The target was a nuclear transport factor 2 family protein from Actinomycetes.

Target sequence: MALPLLTGAGADRPVGPLDVDGRPDRTAAGRLERVTRTHRELFERYVHAGAISRDPEAIAALFTDDGEYEAPLVPEGHPLPRRLVGREAIRSGIGAYHREPAYQGTVDAAASGYVLHETADPDVFLVEIDTVLVAPTGQRTTVSLVQVFRVRAGRIAKLRDYFAPPPEVPSPPQPARGA

Starting binder sequence: MRRSREERRALYEAQLEALERSRREDRGSFIYDEEDDRLTLVPADDAEAYEAAKRRLVELRDRA

Backbone model:
Amino acid sequence: MALPLLTGAGADRPVGPLDVDGRPDRTAAGRLERVTRTHRELFERYVHAGAISRDPEAIAALFTDDGEYEAPLVPEGHPLPRRLVGREAIRSGIGAYHREPAYQGTVDAAASGYVLHETADPDVFLVEIDTVLVAPTGQRTTVSLVQVFRVRAGRIAKLRDYFAPPPEVPSPPQPARGA
Amino acid sequence: MRRSREERRALYEAQLEALERSRREDRGSFIYDEEDDRLTLVPADDAEAYEAAKRRLVELRDRA
Repeated sequence: MALPLLTGAGADRPVGPLDVDGRPDRTAAGRLERVTRTHRELFERYVHAGAISRDPEAIAALFTDDGEYEAPLVPEGHPLPRRLVGREAIRSGIGAYHREPAYQGTVDAAASGYVLHETADPDVFLVEIDTVLVAPTGQRTTVSLVQVFRVRAGRIAKLRDYFAPPPEVPSPPQPARGA
Repeated sequence: MRRSREERRALYEAQLEALERSRREDRGSFIYDEEDDRLTLVPADDAEAYEAAKRRLVELRDRA
């Protein structure tokens, strides 16, 4: 059953108390549908900027001016930034990731997958991601991670990026560090 | 990203296989249209998105 064209003519108008058919739930359903579409589109743009174009300015532009990026599982002292506040910090911090990526290889998008979860808070969504990386040798590694997005005005206000960097390979035993 | 013709065909074929697998595994797919530089999410439970993505990937493969 297509939406009535009469209500379609007023579809961009605020919903009044009740329409003739008593359909306040359609307005609520329409709002939820727009939220879901907004979250999906934002994640699409984030993945494109980060994995396809690899463009630090495009990534930063997806955040609010005061947006925050966090990588809580990155250890203290690791070369990857654990927290970036503001678009400029995010733009410049992507450079550190490009110089020393947590995982080697190229993303195989076709082998990768996701599940996007809405939450009771319409400003927050989560994505489970299985990223397949292919090394130049052909070796394949699957990295599973979770990203938690807080949205404000169609942009990322905060991203908590729960990826685990690979364990550091132990160095060969070193002489006692008493130099 | 400039790929060879063979590489482009292989990537679109791999994406077609991934679409079929995602339906069985209840997991969304990432579809990349290199001609239009467009990434699209295809939810596992969206038959219309699945068919549209499949149609586009076949078109891209055949033109590669």

None of these binders was made or assayed, so every structure and binding effect described here is a prediction.

## Mutant 1: L41K

We began in the binder's second strand, with L41K. The original leucine packed against the target's Arg40, Phe43, Glu44 and Tyr114, and its backbone formed a hydrogen bond with Glu44.

Predicted binding was much weaker, and the mutant had no reliable placement on the target. Lysine probably brought a long, positively charged side chain too close to the target's Arg40 and its aromatic neighbours. We kept the starting design as the parent sequence.

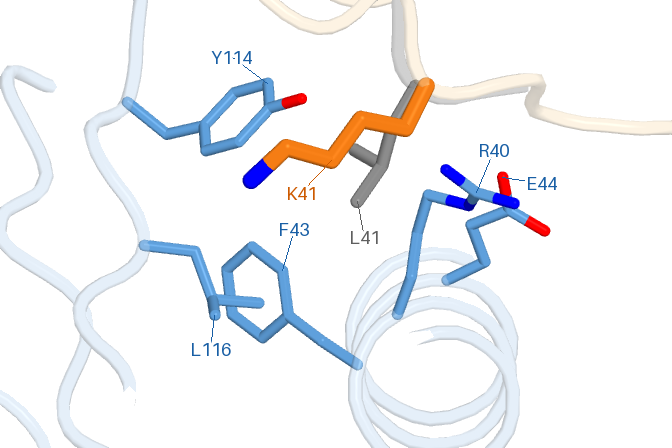
L41K laid onto the parent's pose, with the old side chain in gray, the new one in orange, and the target's Arg40, Phe43, Glu44, Tyr114 and Leu116 in blue. The close-ups each come from a single predicted structure, whose polar contacts are dashed; the text goes by what most predictions agree on, which may be fewer bonds.

## Mutant 2: A14F

Next came A14F, in the binder's first helix, where the alanine only grazed the target's Ala110.

This mutant underperformed in silico. The new ring did rest against Ala110, and the binder's Phe30 picked up the target's Ala109, so the contacts do not explain the loss. Added contact was no guarantee of a better design, and the change was dropped.

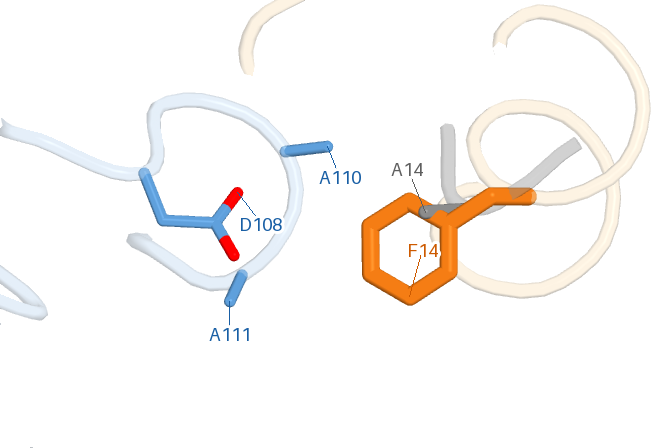
A14F beside the target's Asp108, Ala110 and Ala111.

## Mutant 3: L41G

With L41G we returned to the binder leucine that lay against the target's Arg40, Phe43, Glu44 and Tyr114.

Predicted affinity increased. Glycine gave up the side-chain packing but kept the backbone hydrogen bond to Glu44. Nearby, the binder's Val42 gained a backbone hydrogen bond to the target's Tyr114, and its Leu39 reached the target's Ile52, although its Phe30 lost touch with the target's Gly113. Removing the side chain may have let the strand settle closer, which would also fit the poor showing of the long lysine. L41G entered the parent sequence.

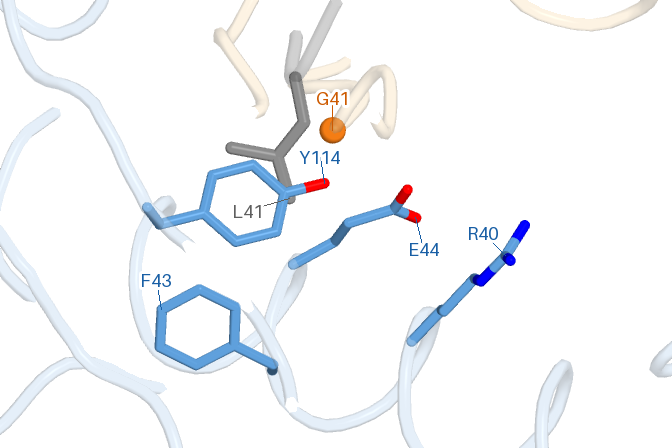
L41G with the target's Arg40, Phe43, Glu44 and Tyr114.

## Mutant 4: D26A, R27E and L39F

This mutant combined D26A and R27E, in a binder loop, with L39F in the second strand. Asp26 had brushed the target's Val115, while Arg27 packed on its Gly113 and formed a salt bridge with its Asp130. Leu39 sat against the target's Glu44, Val47, His48 and Ile52.

The predicted effect was strongly negative. The binder shifted, leaving Ala26 without a stable contact and Glu27 just skimming the target's Gly8 and Ala9. Phe39 now lay against the target's Arg40 and Tyr114, pairing backbone to backbone with the latter. The hydrogen bonds from binder Asp37 to target His48, and from binder Gly41 to target Glu44, disappeared. Reversing the charge opposite Asp130 and enlarging residue 39 were both plausible causes, but we could not separate them. None of the changes was kept.

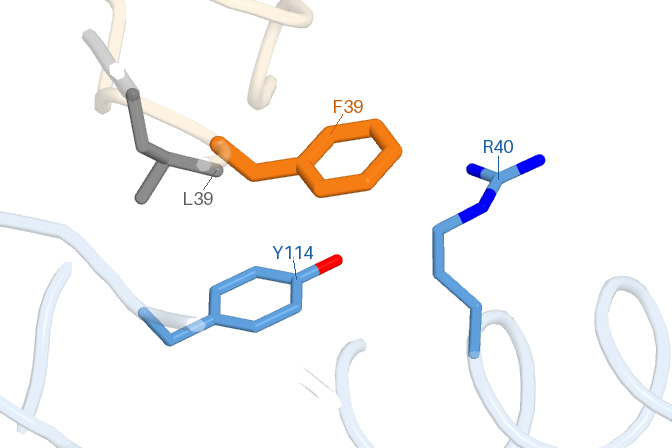
L39F near the target's Arg40 and Tyr114, with the old binder laid onto the new pose.

## Mutant 5: F30L, D37G and D45P

Here the changes were F30L, D37G and D45P. Phe30, in the binder's first strand, packed against the target's Phe43, Val47, Ala109 and Tyr114. Asp37, in the second strand, hydrogen-bonded to the target's His48, including through its own backbone. Asp45, in a loop, had no lasting contact.

Predicted affinity decreased sharply, and no dependable bound structure emerged. Leucine may have filled the hydrophobic patch less well than the ring, and glycine had no side chain to offer His48. With proline also restricting the loop, the blame could not be assigned. The parent sequence stood.

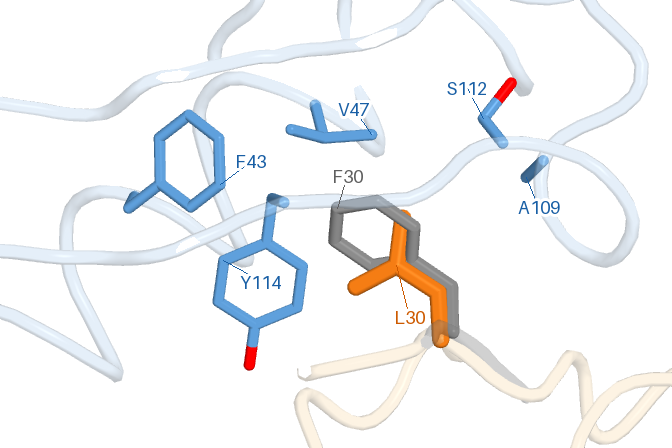
F30L laid onto the parent's pose, among the target's Phe43, Val47, Ala109, Ser112 and Tyr114.

## Mutant 6: A44P

A44P altered the loop after the binder's second strand, at an alanine that made no consistent contact with the target.

Predicted binding was weaker. Proline also stayed clear of the target, but the binder's Leu39 lost its packing on the target's Glu44. A stiffer loop may have nudged the neighbouring strand out of place, so we retained alanine.

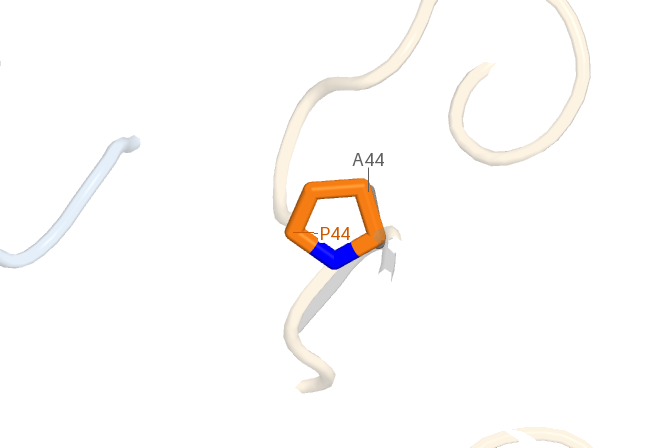
A44P, with no target residue close enough to be drawn.

## Mutant 7: Y32L

In the binder's first strand, Y32L replaced a tyrosine that packed against the target's Ile52.

The mutant outperformed the parent sequence in silico. Leucine kept the Ile52 contact, while the binder's Phe30 regained the target's Gly113 and let go of its Val47. A compact, nonpolar side chain may have suited isoleucine better than a large ring carrying a hydroxyl, though the contacts alone did not settle this. Y32L was carried forward alongside L41G.

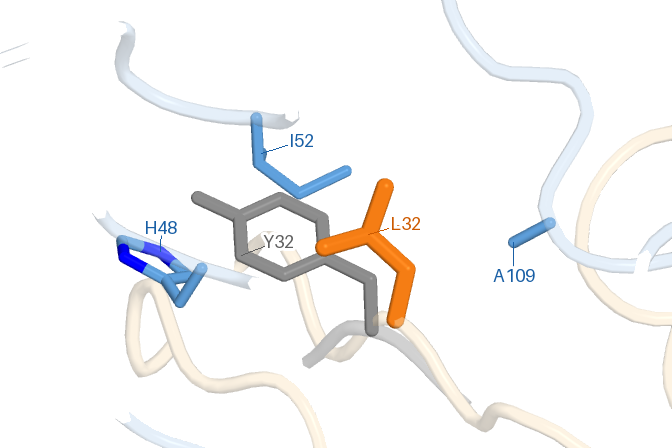
Y32L with the target's His48, Ile52 and Ala109.

## Mutant 8: A14E, D37N and R38K

We then came to A14E in the binder's first helix, with D37N and R38K in its second strand. Ala14 lightly touched the target's Ala110. Asp37 held its hydrogen bonds to the target's His48, which Arg38 only just reached.

Predicted binding was far weaker, with no trustworthy pose. Asparagine resembles aspartate in shape but lacks its charge, which may have mattered to the histidine. The new glutamate or lysine could also have contributed, and the whole set was discarded.

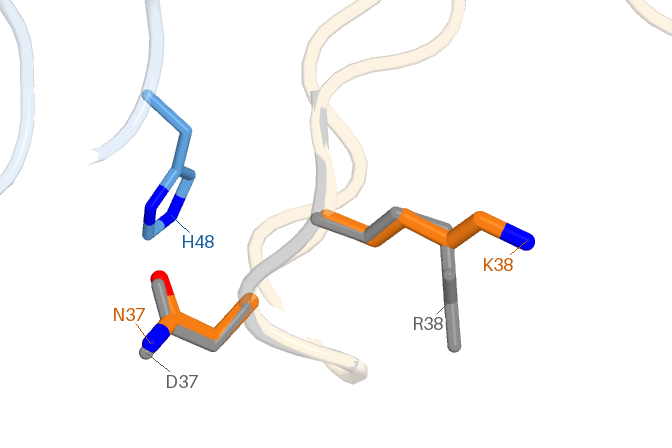
D37N and R38K laid onto the parent's pose, next to the target's His48.

## Mutant 9: A49R

A49R lay in the binder's second helix, where the alanine had no regular partner on the target.

The predicted effect was negative. The arginine formed a salt bridge with the target's Glu44, but it also came close to the target's positively charged Arg40. With those opposite charges side by side, repulsion from one probably outweighed attraction to the other. Alanine stayed.

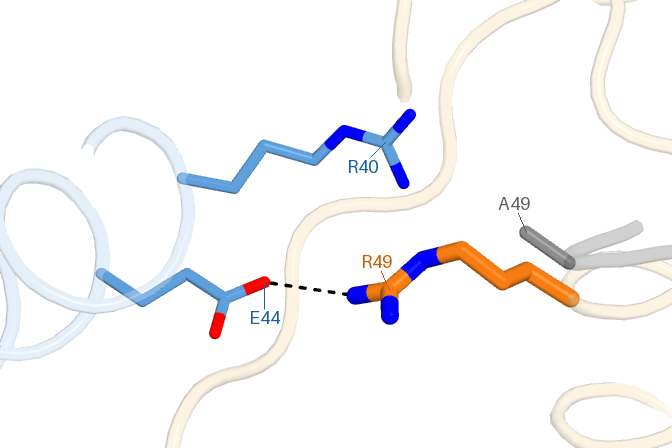
A49R with the target's Arg40 and Glu44.

## Mutant 10: L39Y

L39Y changed the binder's second strand at the leucine nestled against the target's Glu44, Val47, His48 and Ile52.

This mutant underperformed badly in silico and could not be placed with confidence. Tyrosine was probably too bulky or too rigid for that stretch of target helix. Phenylalanine at this position had also been part of a large loss, though in company with other changes. We kept leucine.

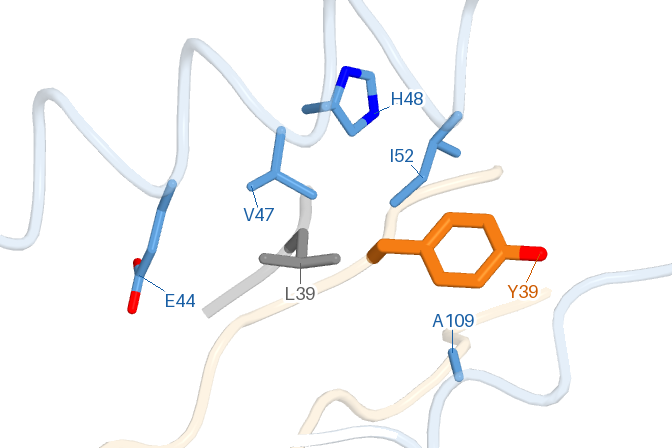
L39Y among the target's Glu44, Val47, His48, Ile52 and Ala109.

## Mutant 11: A10E

A10E put a negative charge in the binder's first helix, replacing an alanine with no stable target contact.

Predicted affinity decreased substantially. The glutamate made no stable contact either. The binder's Phe30 traded the target's Gly113 for its Val47 and Ala109, and the binder's Leu39 lost the target's Glu44. These modest rearrangements did not account for so large a drop. The change was set aside.

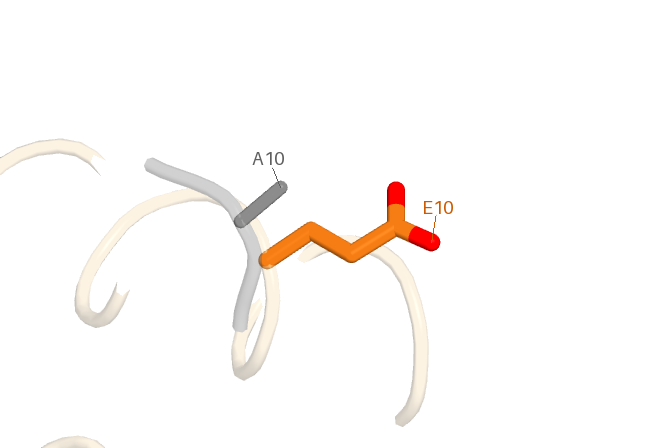
A10E, with no target residue near enough to be shown.

## Mutant 12: D26W, F30N and R38K

D26W, F30N and R38K spanned a binder loop and both strands. Asp26 and Arg38 made only glancing contact with the target's Val115 and His48, respectively. Phe30 packed against the target's Phe43, Ser112, Gly113 and Tyr114.

The predicted effect was severely negative, and the complex had no convincing arrangement. A small polar asparagine was likely a poor substitute for a ring among aromatic neighbours, although the bulky tryptophan or the lysine may have shared responsibility. The parent sequence was unchanged.

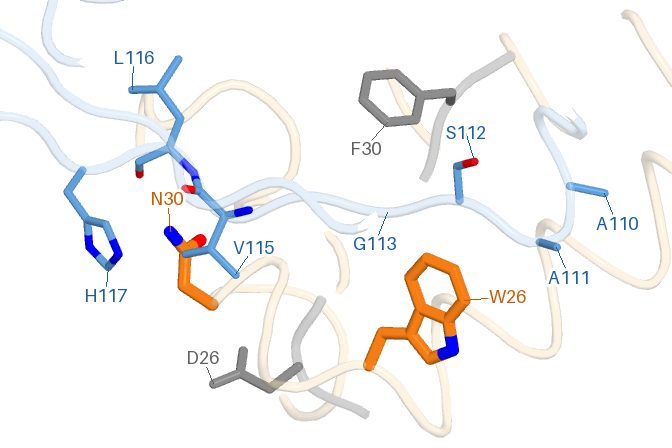
F30N and D26W laid onto the parent's pose, along the target's Ala110 through Gly113 and Val115 through His117.

## Mutant 13: L11I, A18G and S22N

L11I, A18G and S22N all fell in the binder's first helix. Ala18 packed on the target's Ala110, whereas Leu11 and Ser22 had no persistent contacts.

Predicted binding was stronger. Asn22 formed a hydrogen bond to the backbone of the target's Ser112, Gly18 only brushed Ala110, and Ile11 stayed out of contact. The binder's Arg27 moved its packing from the target's Gly113 to Val115, and its Phe30 recovered the target's Val47. Asparagine's longer reach may have helped, as might the room left by glycine, but no change was examined alone. All three joined the parent sequence.

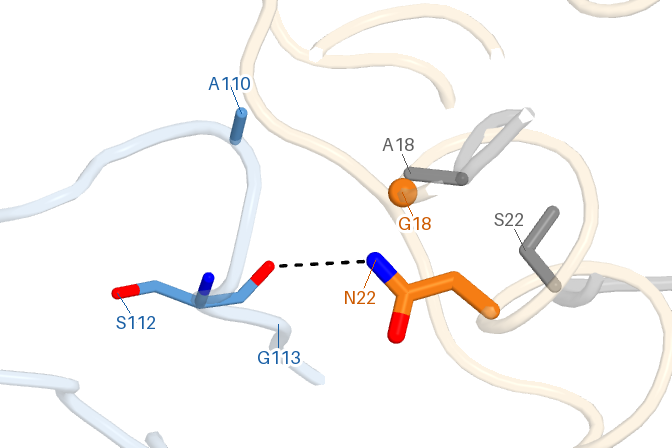
A18G and S22N with the target's Ala110, Ser112 and Gly113.

## Mutant 14: A10E

A10E was now applied to the updated parent sequence, in which the binder's Ala10 still had no steady partner on the target.

Predicted affinity was essentially unchanged, and the glutamate again formed no lasting contact. The same change had been very costly earlier, so its effect may have depended on the surrounding helix, or reflected variability in the predictions. With nothing gained, alanine remained.

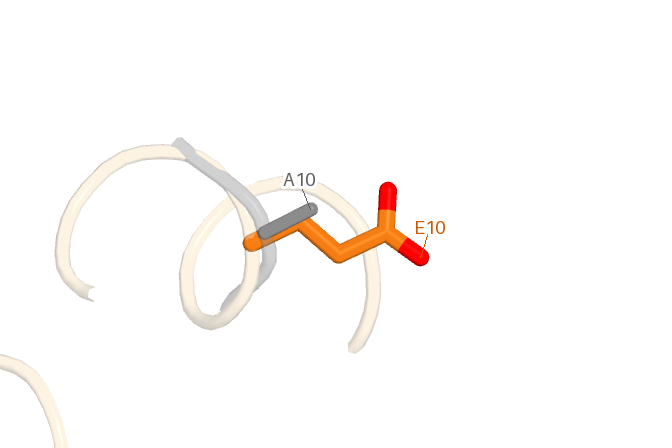
A10E in the updated binder, with no target residue within drawing range.

## Mutant 15: R27Y

R27Y replaced the binder's loop arginine, which rested on the target's Val115 and formed a salt bridge with its Asp130.

Predicted binding became much weaker, leaving no credible pose. Tyrosine could offer a packing surface but no positive charge for Asp130. Together with the earlier glutamate at this position, this suggested that the salt bridge helped hold the binder in place. Arginine was retained.

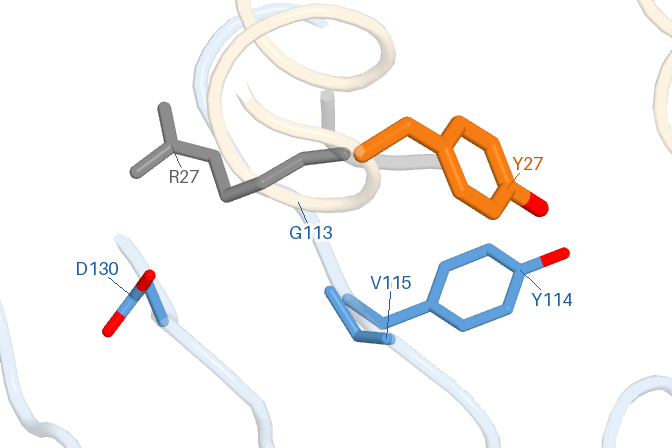
R27Y laid onto the parent's pose, beside the target's Gly113, Tyr114, Val115 and Asp130.

## Mutant 16: D37S

D37S shortened the residue in the binder's second strand that hydrogen-bonded to the target's His48.

The mutant underperformed by a wide margin in silico, and its position on the target was uncertain. Serine can form hydrogen bonds, but it probably lacked the reach or charge needed here. This single change supported the suspicion raised by the mutants carrying glycine and asparagine at this position. We kept aspartate.

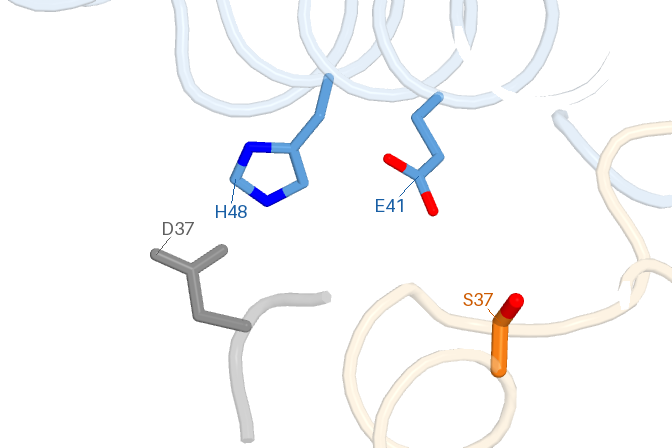
D37S laid onto the parent's pose, near the target's Glu41 and His48.

## The design and its target

The best design overall was mutant 13, which carried L11I, A18G, S22N, Y32L and L41G. Its predicted binding was far stronger than that of the starting design, and its interface was modelled with confidence.

Final binder sequence: MRRSREERRAIYEAQLEGLERNRREDRGSFILDEEDDRLTGVPADDAEAYEAAKRRLVELRDRA

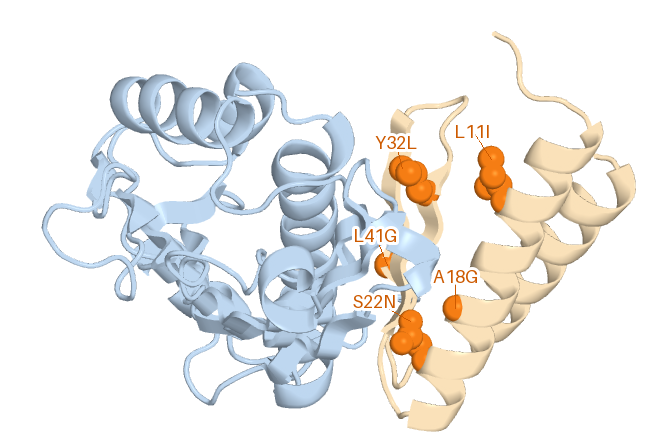
The whole final complex, with the target in pale blue, the binder in pale orange, and side chains that differ from the start as orange spheres.

The predictions favored a hydrophobic centre on the binder. Its Phe30 covered the target's Phe43, Val47, Ala109 and Ser112 through Tyr114, though that ring was only ever replaced alongside other changes. Leucine was preferred at binder position 39, against the target's Val47, His48 and Ile52, and at position 32, against Ile52. At position 41, glycine did best, keeping a backbone hydrogen bond to the target's Glu44.

Around that centre, the predictions favored specific polar partners: arginine at binder position 27 for the target's Asp130, and aspartate at 37 for its His48. The binder's Gly28 paired with the backbone of the target's Tyr114, and its Asn22 bonded to that of Ser112. In the final model, the binder's Gln15 also packed on the target's Ala110, while its Pro43 lay against the target's Arg40 and its Asp45 and Asp46 formed salt bridges with that arginine. The individual worth of these supporting contacts was not established.

The predictions argued against aromatic rings at binder positions 14 and 39, proline at 44, and positive charge near the target's Arg40. Above all, they favored keeping the binder's Arg27, Asp37 and Leu39, with as little side chain as possible at position 41.